# Editing a minibinder against bacteriophage N4 adsorption protein B

A phenylalanine, its aromatic ring offered from the side of a helix, was the most distinctive residue of the site examined here. The target was bacteriophage N4 adsorption protein B from Planctomycetota, possibly a single domain of it, and the binder was a 63-residue minibinder. All structures and binding outcomes described below were computed, and none was measured experimentally.

Target sequence: MNHPFVKYLMERDLIPHTTSRHLNGKTCLVREPLGMIAVGHGMLDSSQIDMILDRQRESSERFGEIAISLGFLTPEQVRTLIKIQEFRAASVLAEALALAGVLRYEDAVRYLGAFLAGDEELISMVANP

Starting design: SNHRIPLDIKEINGELLPAILVSKGKDRSDYIVITPDGKAVEVKDARSADDAIRRVAKAEGLL

This is the structural model for those sequences.
Amino acid sequence: MNHPFVKYLMERDLIPHTTSRHLNGKTCLVREPLGMIAVGHGMLDSSQIDMILDRQRESSERFGEIAISLGFLTPEQVRTLIKIQEFRAASVLAEALALAGVLRYEDAVRYLGAFLAGDEELISMVANP
Amino acid sequence: SNHRIPLDIKEINGELLPAILVSKGKDRSDYIVITPDGKAVEVKDARSADDAIRRVAKAEGLL
């Protein structure tokens, strides 16, 4: 399984193509639950989380869908939470690549910044010091 | 621990601004802040990630 950040790096030849095999099964691929992000960002409280989780046990709906249906979050807020989740997952992968010695720390930081920005120019500058 | 890449994210006026810690000093640190239109801006000598984000937000007209 390739996270978008790992795919981004592989497509640009910034990490070995065998790196995805090293990351498969690692906890760095586990995403932070949306409810935890929402509490940390002041969008939901614990009682609202409990109500969403209770509804989720009785439904096939996803966390965000239930939050919208109960009126706790807007669709825009759910999209924001998903975006935060993706950004944080990318930072965890950057840390894992640095820890594994696949990237130098400085490169992991700058490549993460370029990925979050979508700025091909920044990636080029980091890759060609 | 020397492989930590702290990411702080703030929402200002409906826009997300992530900040990546680049270099930690005793009282001031350097960050990369991502603008809403996808630019990576280096902010030197910020007091915190919040300070770095707010400097960029002000420059972007969000404050």
């Amino acid at each position: 399984m390739n996270h978008p950040f790992v795919k981004y790096l592989m497509e640009r030849d910034l990490i070995p193509h065998t790196t995805s095999r090293h990351l498969n099964g690692k906890t760095c691929l586990v995403r932070e639950p949306l409810g935890m992000i929402a509490v940390g960002h002041g969008m939901l409280d614990s009682s609202q989380i409990d109500m969403i989780l209770d509804r989720q046990r009785e439904s096939s709906e996803r966390f965000g869908e239930i939050a919208i249906s109960l009126g706790f979050l807007t669709p825009e807020q759910v999209r924001t939470l998903i975006k935060i989740q993706e950004f944080r997952a990318a930072s965890v992968l950057a840390e894992a690549l640095a820890l594994a010695g696949v990237l130098r720390y400085e490169d992991a930081v700058r490549y993460l910044g370029a990925f979050l920005a979508g700025d091909e120019e920044l990636i080029s500058m980091v890759a060609n010091p | 621990s020397n492989h930590r890449i702290p990411l702080d994210i703030k929402e200002i006026n409906g826009e997300l601004l992530p900040a990546i810690l680049v270099s930690k000093g005793k009282d001031r640190s350097d960050y990369i802040v991502i603008t809403p239109d996808g630019k990576a801006v280096e902010v030197k000598d910020a007091r915190s990630a919040d300070d770095a984000i707010r400097r960029v937000a002000k420059a972007e007209g969000l404050l």

That phenylalanine, F87, lay in a largely helical, hydrophobic surface. The binder covered it and its neighbours with the strand residues L7, I9, L16 and P18, while I20 and I34 met the target between L112 and A117. The binder's N-terminal loop contributed H3, I5 and R4, the last forming a salt bridge with the target's E95. Every edit was made to the binder, and each mutant was built on and compared with the running best, initially the starting design.

## L16T

L16T came out far behind in the prediction. On the second strand, the leucine had rested against the target's T80, K83 and I84, whereas the mutant could not be placed reliably. Threonine is shorter and more polar, and probably could not cover this patch.

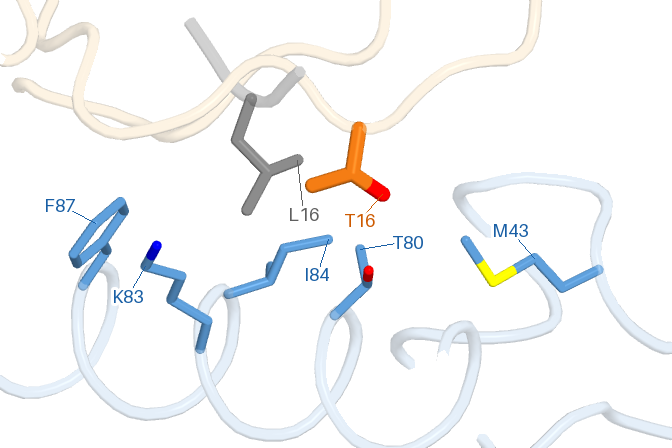
L16T laid onto the earlier design's pose near target T80, K83 and I84, with the old side chain gray, the new one orange and target residues blue. In every panel, a dashed line is a polar contact in that particular model; the description keeps to bonds found in a majority of the models.

## L7W

With L7W, the prediction fell far behind the running best. The first-strand leucine had fitted against the target's F87, R88 and S91, and tryptophan left no dependable binding pose. Its rigid double ring may have been too large for the space along this helix.

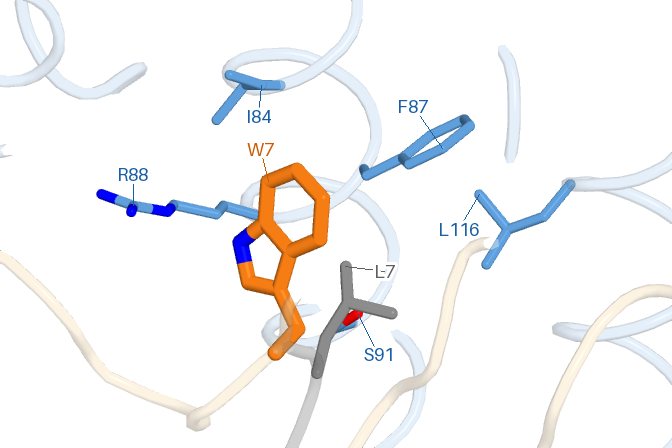
L7W near target F87, R88 and S91.

## I5F/I32T/I34V

I5F/I32T/I34V finished far behind, with no trustworthy predicted complex. In the binder's loop, I5 had nestled among the target's A94, E95, Y105, A108 and V109. On the third strand, I32 had grazed V109, and I34 had lain against G113, L116 and A117. Crowding at position 5 or reduced hydrophobic cover from the strand could have been responsible, but the edits were not separated.

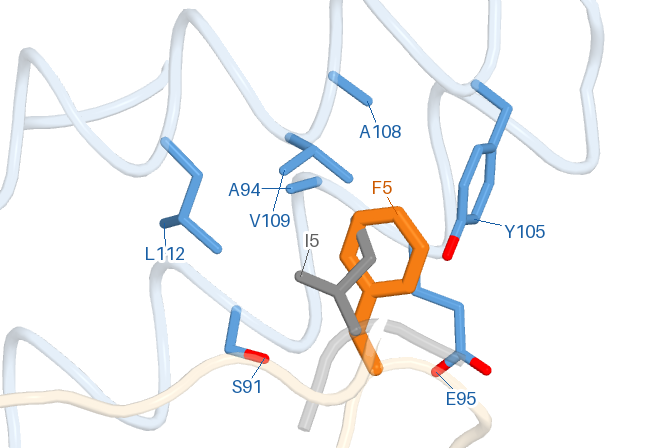
I5F near target A94, E95, Y105 and A108.

## L7F

L7F also came out far behind in the prediction. The phenylalanine kept the leucine's contacts with the target's F87, R88 and S91 and reached L116 too, but the backbone hydrogen bond from binder I5 to target E95 disappeared. Together with L7W, this suggested that an aromatic ring fitted poorly here, perhaps displacing the adjoining loop. Touching more of the target did not make a better design.

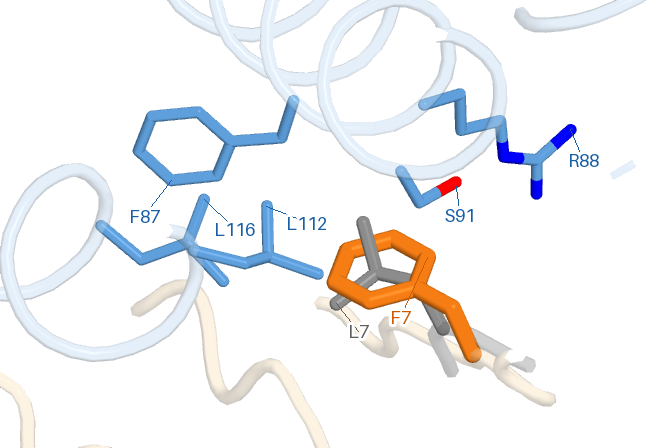
L7F near target F87, R88, S91 and L116.

## I5D

The prediction put I5D far behind. Isoleucine had filled the mostly nonpolar hollow around the target's A94, Y105, A108 and V109, and with aspartate no credible pose emerged. Burying a carboxylate is costly, and the like charge of the target's E95 probably added to the penalty.

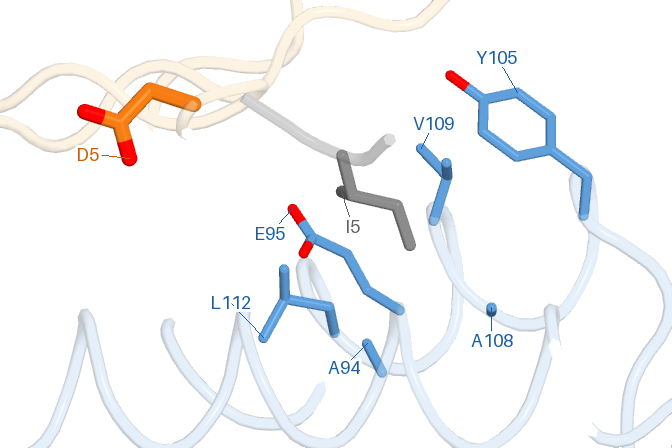
I5D laid onto the earlier design's pose near target A94, E95 and Y105.

## I9V

I9V came out about level in the prediction and was not kept. The shorter first-strand side chain still met the target's F87 but no longer reached I84, and binder L7 lost contact with target R88. A slightly smaller hydrophobic residue thus appeared tolerable here.

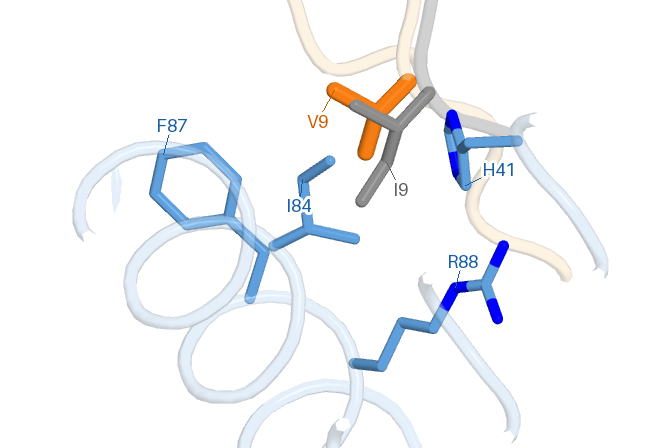
I9V near target I84, F87 and R88.

## V22R

V22R came out ahead in the prediction and became the running best. On the second strand, valine and arginine alike only brushed the target's Y105 and V109, and binder R4 lost its backbone hydrogen bond to Y105. The contacts did not explain the gain, although a flexible, charged side chain may suit the edge of an interface.

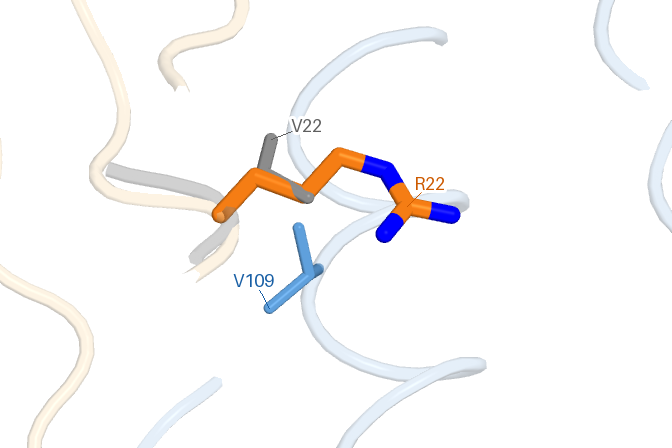
V22R near target V109.

## S1D/E11L/R28K

S1D/E11L/R28K moved ahead in the prediction, and these edits were carried forward alongside V22R. The loop positions 1 and 28 made no lasting target contact before or after. Position 11, on the first strand, remained in marginal contact with the target's M43 and T80, while binder R4 regained its backbone hydrogen bond to Y105. Leucine might suit a neighbouring methionine better than glutamate does, but no single edit could be credited.

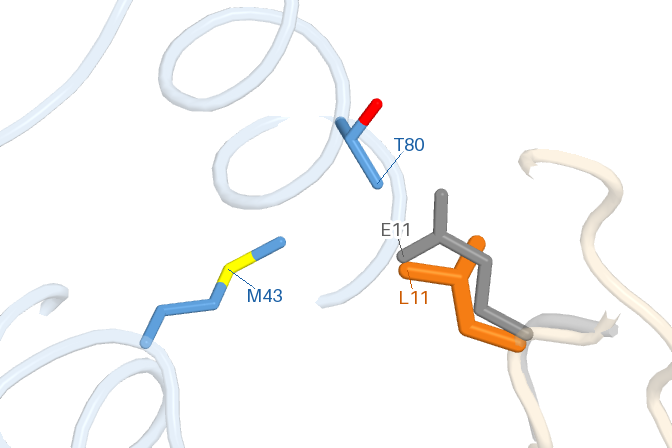
E11L near target M43 and T80.

## P6E/L21R/S23G

P6E/L21R/S23G left the prediction essentially unchanged and was set aside. Loop position 6 lost its faint contact with the target's E95. On the second strand, position 21 still skimmed Y105 and V109, and the new glycine just reached Y105. Binder R22 gained a salt bridge with target E106, but R4 lost its bridge to E95 and P18 left L116, so gains and losses may have cancelled.

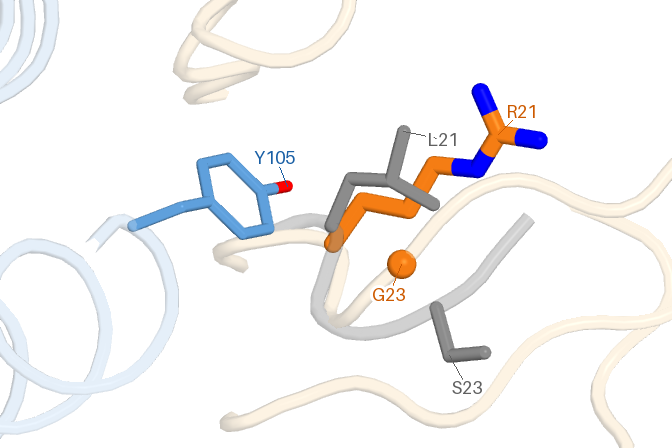
L21R and S23G near target Y105.

## L21R

Alone, L21R came out neither ahead nor behind in the prediction and was not adopted. Leucine had lightly touched the target's Y105 and V109, and arginine retained only the slight contact with Y105. Such a peripheral position apparently accepted either chemistry.

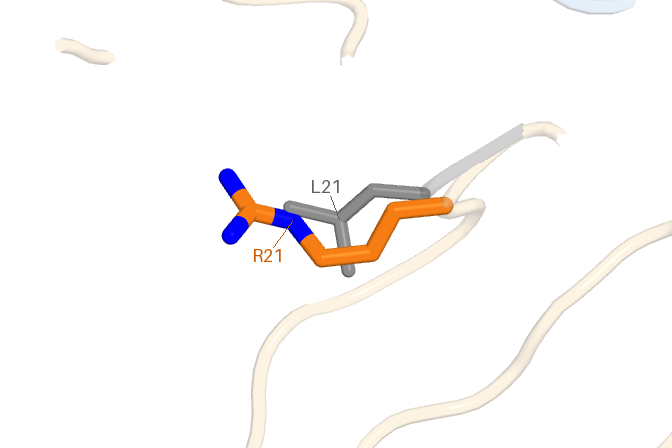
L21R, with no target residue close enough to be drawn.

## D50E

D50E dropped far behind in the prediction. The aspartate, in the binder's first helix, had made no sustained target contact, yet lengthening it by a methylene left the pose uncertain. Interface contacts could not account for this, and an effect on the binder's own fold was only a possibility.

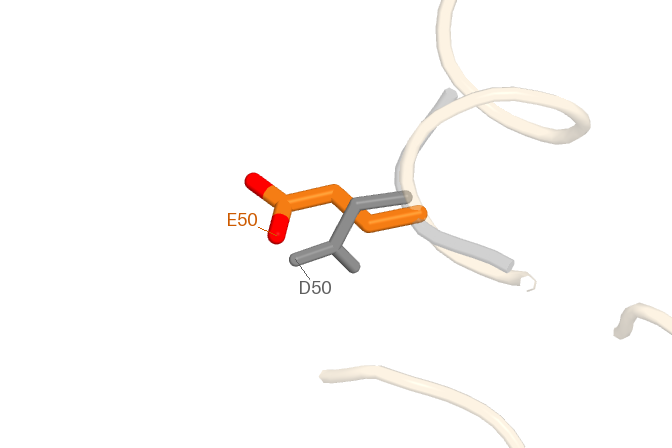
D50E laid onto the earlier design's pose, with no target residue close enough to be drawn.

## I5F/L7F/I34S

For I5F/L7F/I34S, the prediction was far behind and gave no reliable placement. Rings replaced the aliphatic side chains that had met the target around A94 and F87, and a small polar serine replaced the isoleucine against G113, L116 and A117. L7F had been unfavorable alone in the starting design and might have sufficed, leaving the share of the other edits unknown.

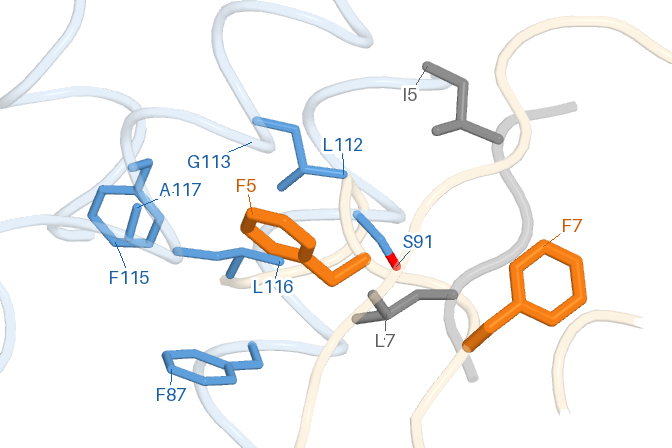
I5F and L7F laid onto the earlier design's pose near target F87, S91, L112 and L116.

## H3S/I9T/R22Q

H3S/I9T/R22Q trailed far behind in the prediction. Serine gave up the histidine's contact with the target's L99 and only grazed E95. Threonine exchanged packing against I84 and F87 for a hydrogen bond to H41, and glutamine settled against V109. Binder L16 gained contact with F87, but P18 left L116, and R4 lost both its salt bridge and its backbone hydrogen bond. Since the similarly sized valine had been tolerated at position 9, polarity there was a plausible cause, though undoing the arginine at 22 or changing H3 could also have mattered.

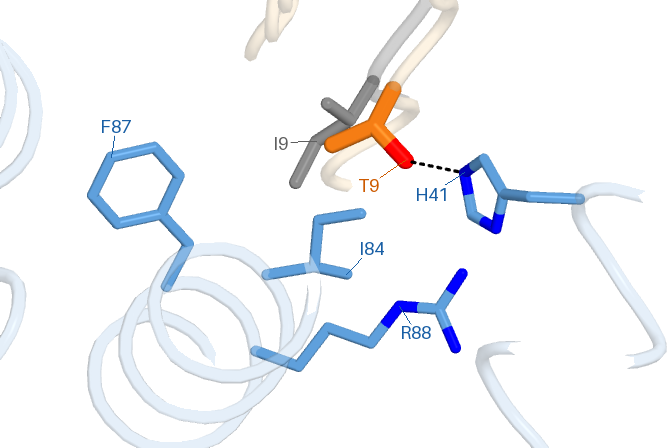
I9T near target H41, I84 and F87.

## L16Y/I20D/L21I

L16Y/I20D/L21I came out far behind, without a dependable predicted pose. Along the second strand, L16 had covered the target's T80, K83 and I84, I20 had lain against L112 and L116, and L21 had been peripheral. A charge facing those target leucines seemed especially unsuitable, although the bulkier tyrosine might also have contributed.

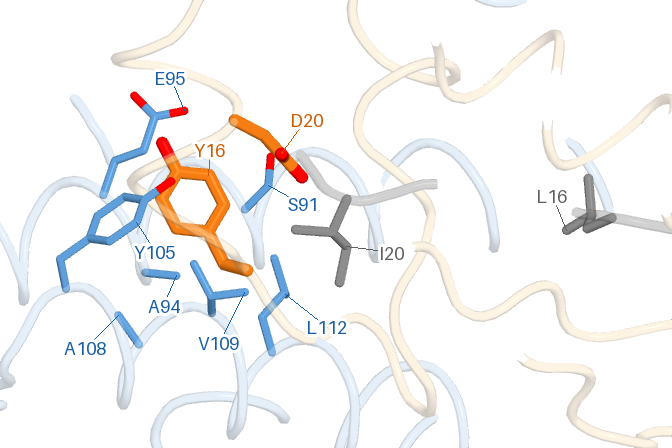
L16Y and I20D laid onto the earlier design's pose, with target residues including Y105, V109 and L112.

## L21R/G38K/D51E

The prediction placed L21R/G38K/D51E about even with the running best, which was retained. On the fourth strand, lysine lay against the target's A117, which glycine had scarcely reached. Binder R21 again only skimmed Y105, R22 gained a backbone hydrogen bond to that residue, and helix position 51 still made no steady contact. These additions at the rim brought no evident net benefit.

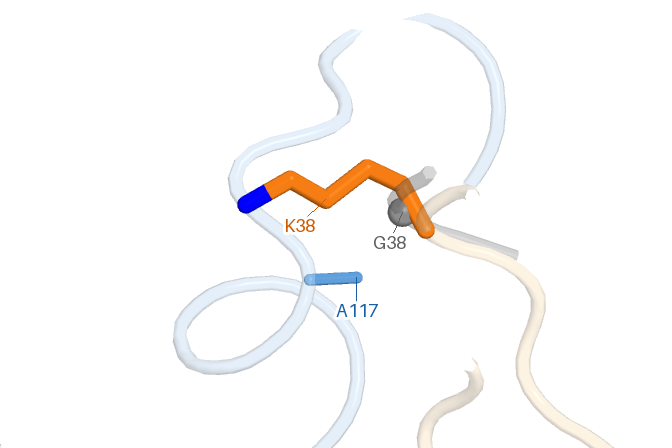
G38K near target A117.

## P18W/I34L/G38V

P18W/I34L/G38V ended far behind in the prediction, and its position on the target was unresolved. The compact second-strand proline had sat against the target's F87 and L116, I34 against G113, L116 and A117, and G38 at the margin by A117. Tryptophan may have crowded the interface, or losing glycine may have strained the binder's backbone, but no edit was tested alone.

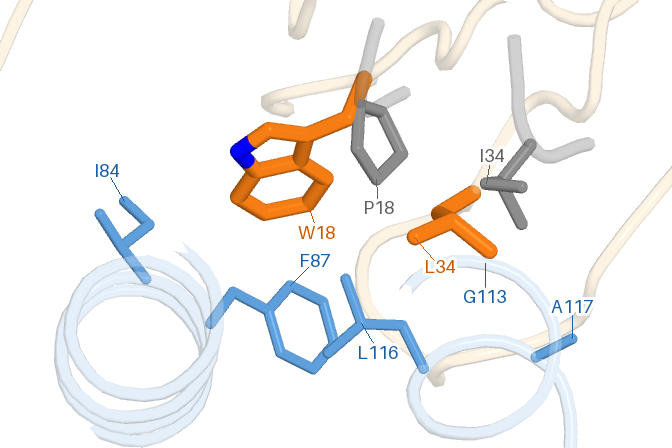
I34L and P18W near target F87, G113, L116 and A117.

## I9M/P18L/I34M

I9M/P18L/I34M likewise fell far behind, yielding no convincing predicted complex. The original residues had covered the target's I84, F87, G113, L116 and A117. Every replacement was hydrophobic but reached further, which suggested that shape mattered as well as nonpolar character, without identifying the edit responsible.

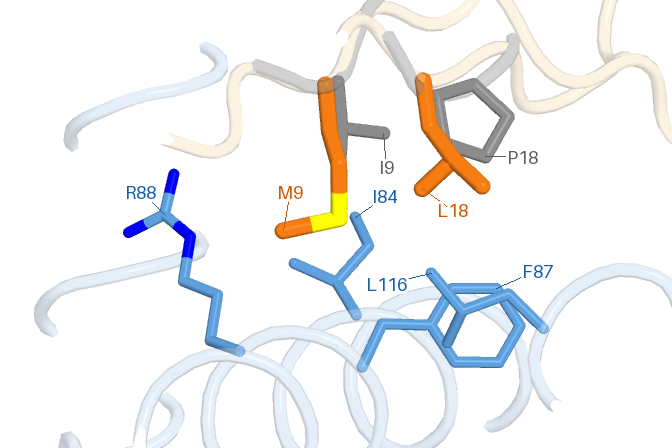
I9M and P18L near target I84, F87 and L116.

## The final design and the preferences of the site

The overall best carried S1D/E11L/V22R/R28K. It came out ahead of the starting design in the prediction, with a confidently modelled interface whose main packing residues were all unchanged.

Final design: DNHRIPLDIKLINGELLPAILRSKGKDKSDYIVITPDGKAVEVKDARSADDAIRRVAKAEGLL

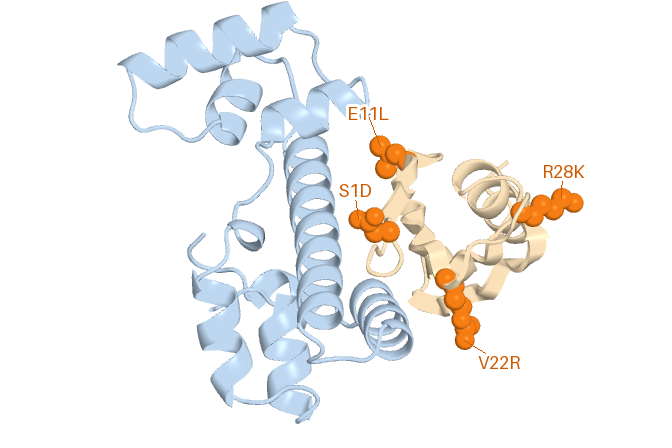
The final complex, with the target pale blue, the binder pale orange and side chains that differ from the start as orange spheres.

The predictions favored closely fitting aliphatic side chains across this site. The clearest evidence concerned binder I5 in the hollow by target A94 and Y105, L7 beside F87, and L16 against T80, K83 and I84. Position 9 accepted isoleucine or valine next to F87. Compact P18 and branched I20 and I34 covered the target from F87 to A117, although their importance was inferred only from contacts and combined edits. In the loop, H3 met the target's L99 and R4 paired with E95, a salt bridge that one mutant lost without falling behind.

The predictions argued against aspartate at position 5, aromatic rings at 7, threonine at 16 and, for unexplained reasons, glutamate at 50. Less certainly, they discouraged polar residues at 9, 20 and 34 and larger ones at 18. What they favored was a preserved hydrophobic centre with changes confined to its margins, namely arginine at 22 and the combination of D1, L11 and K28.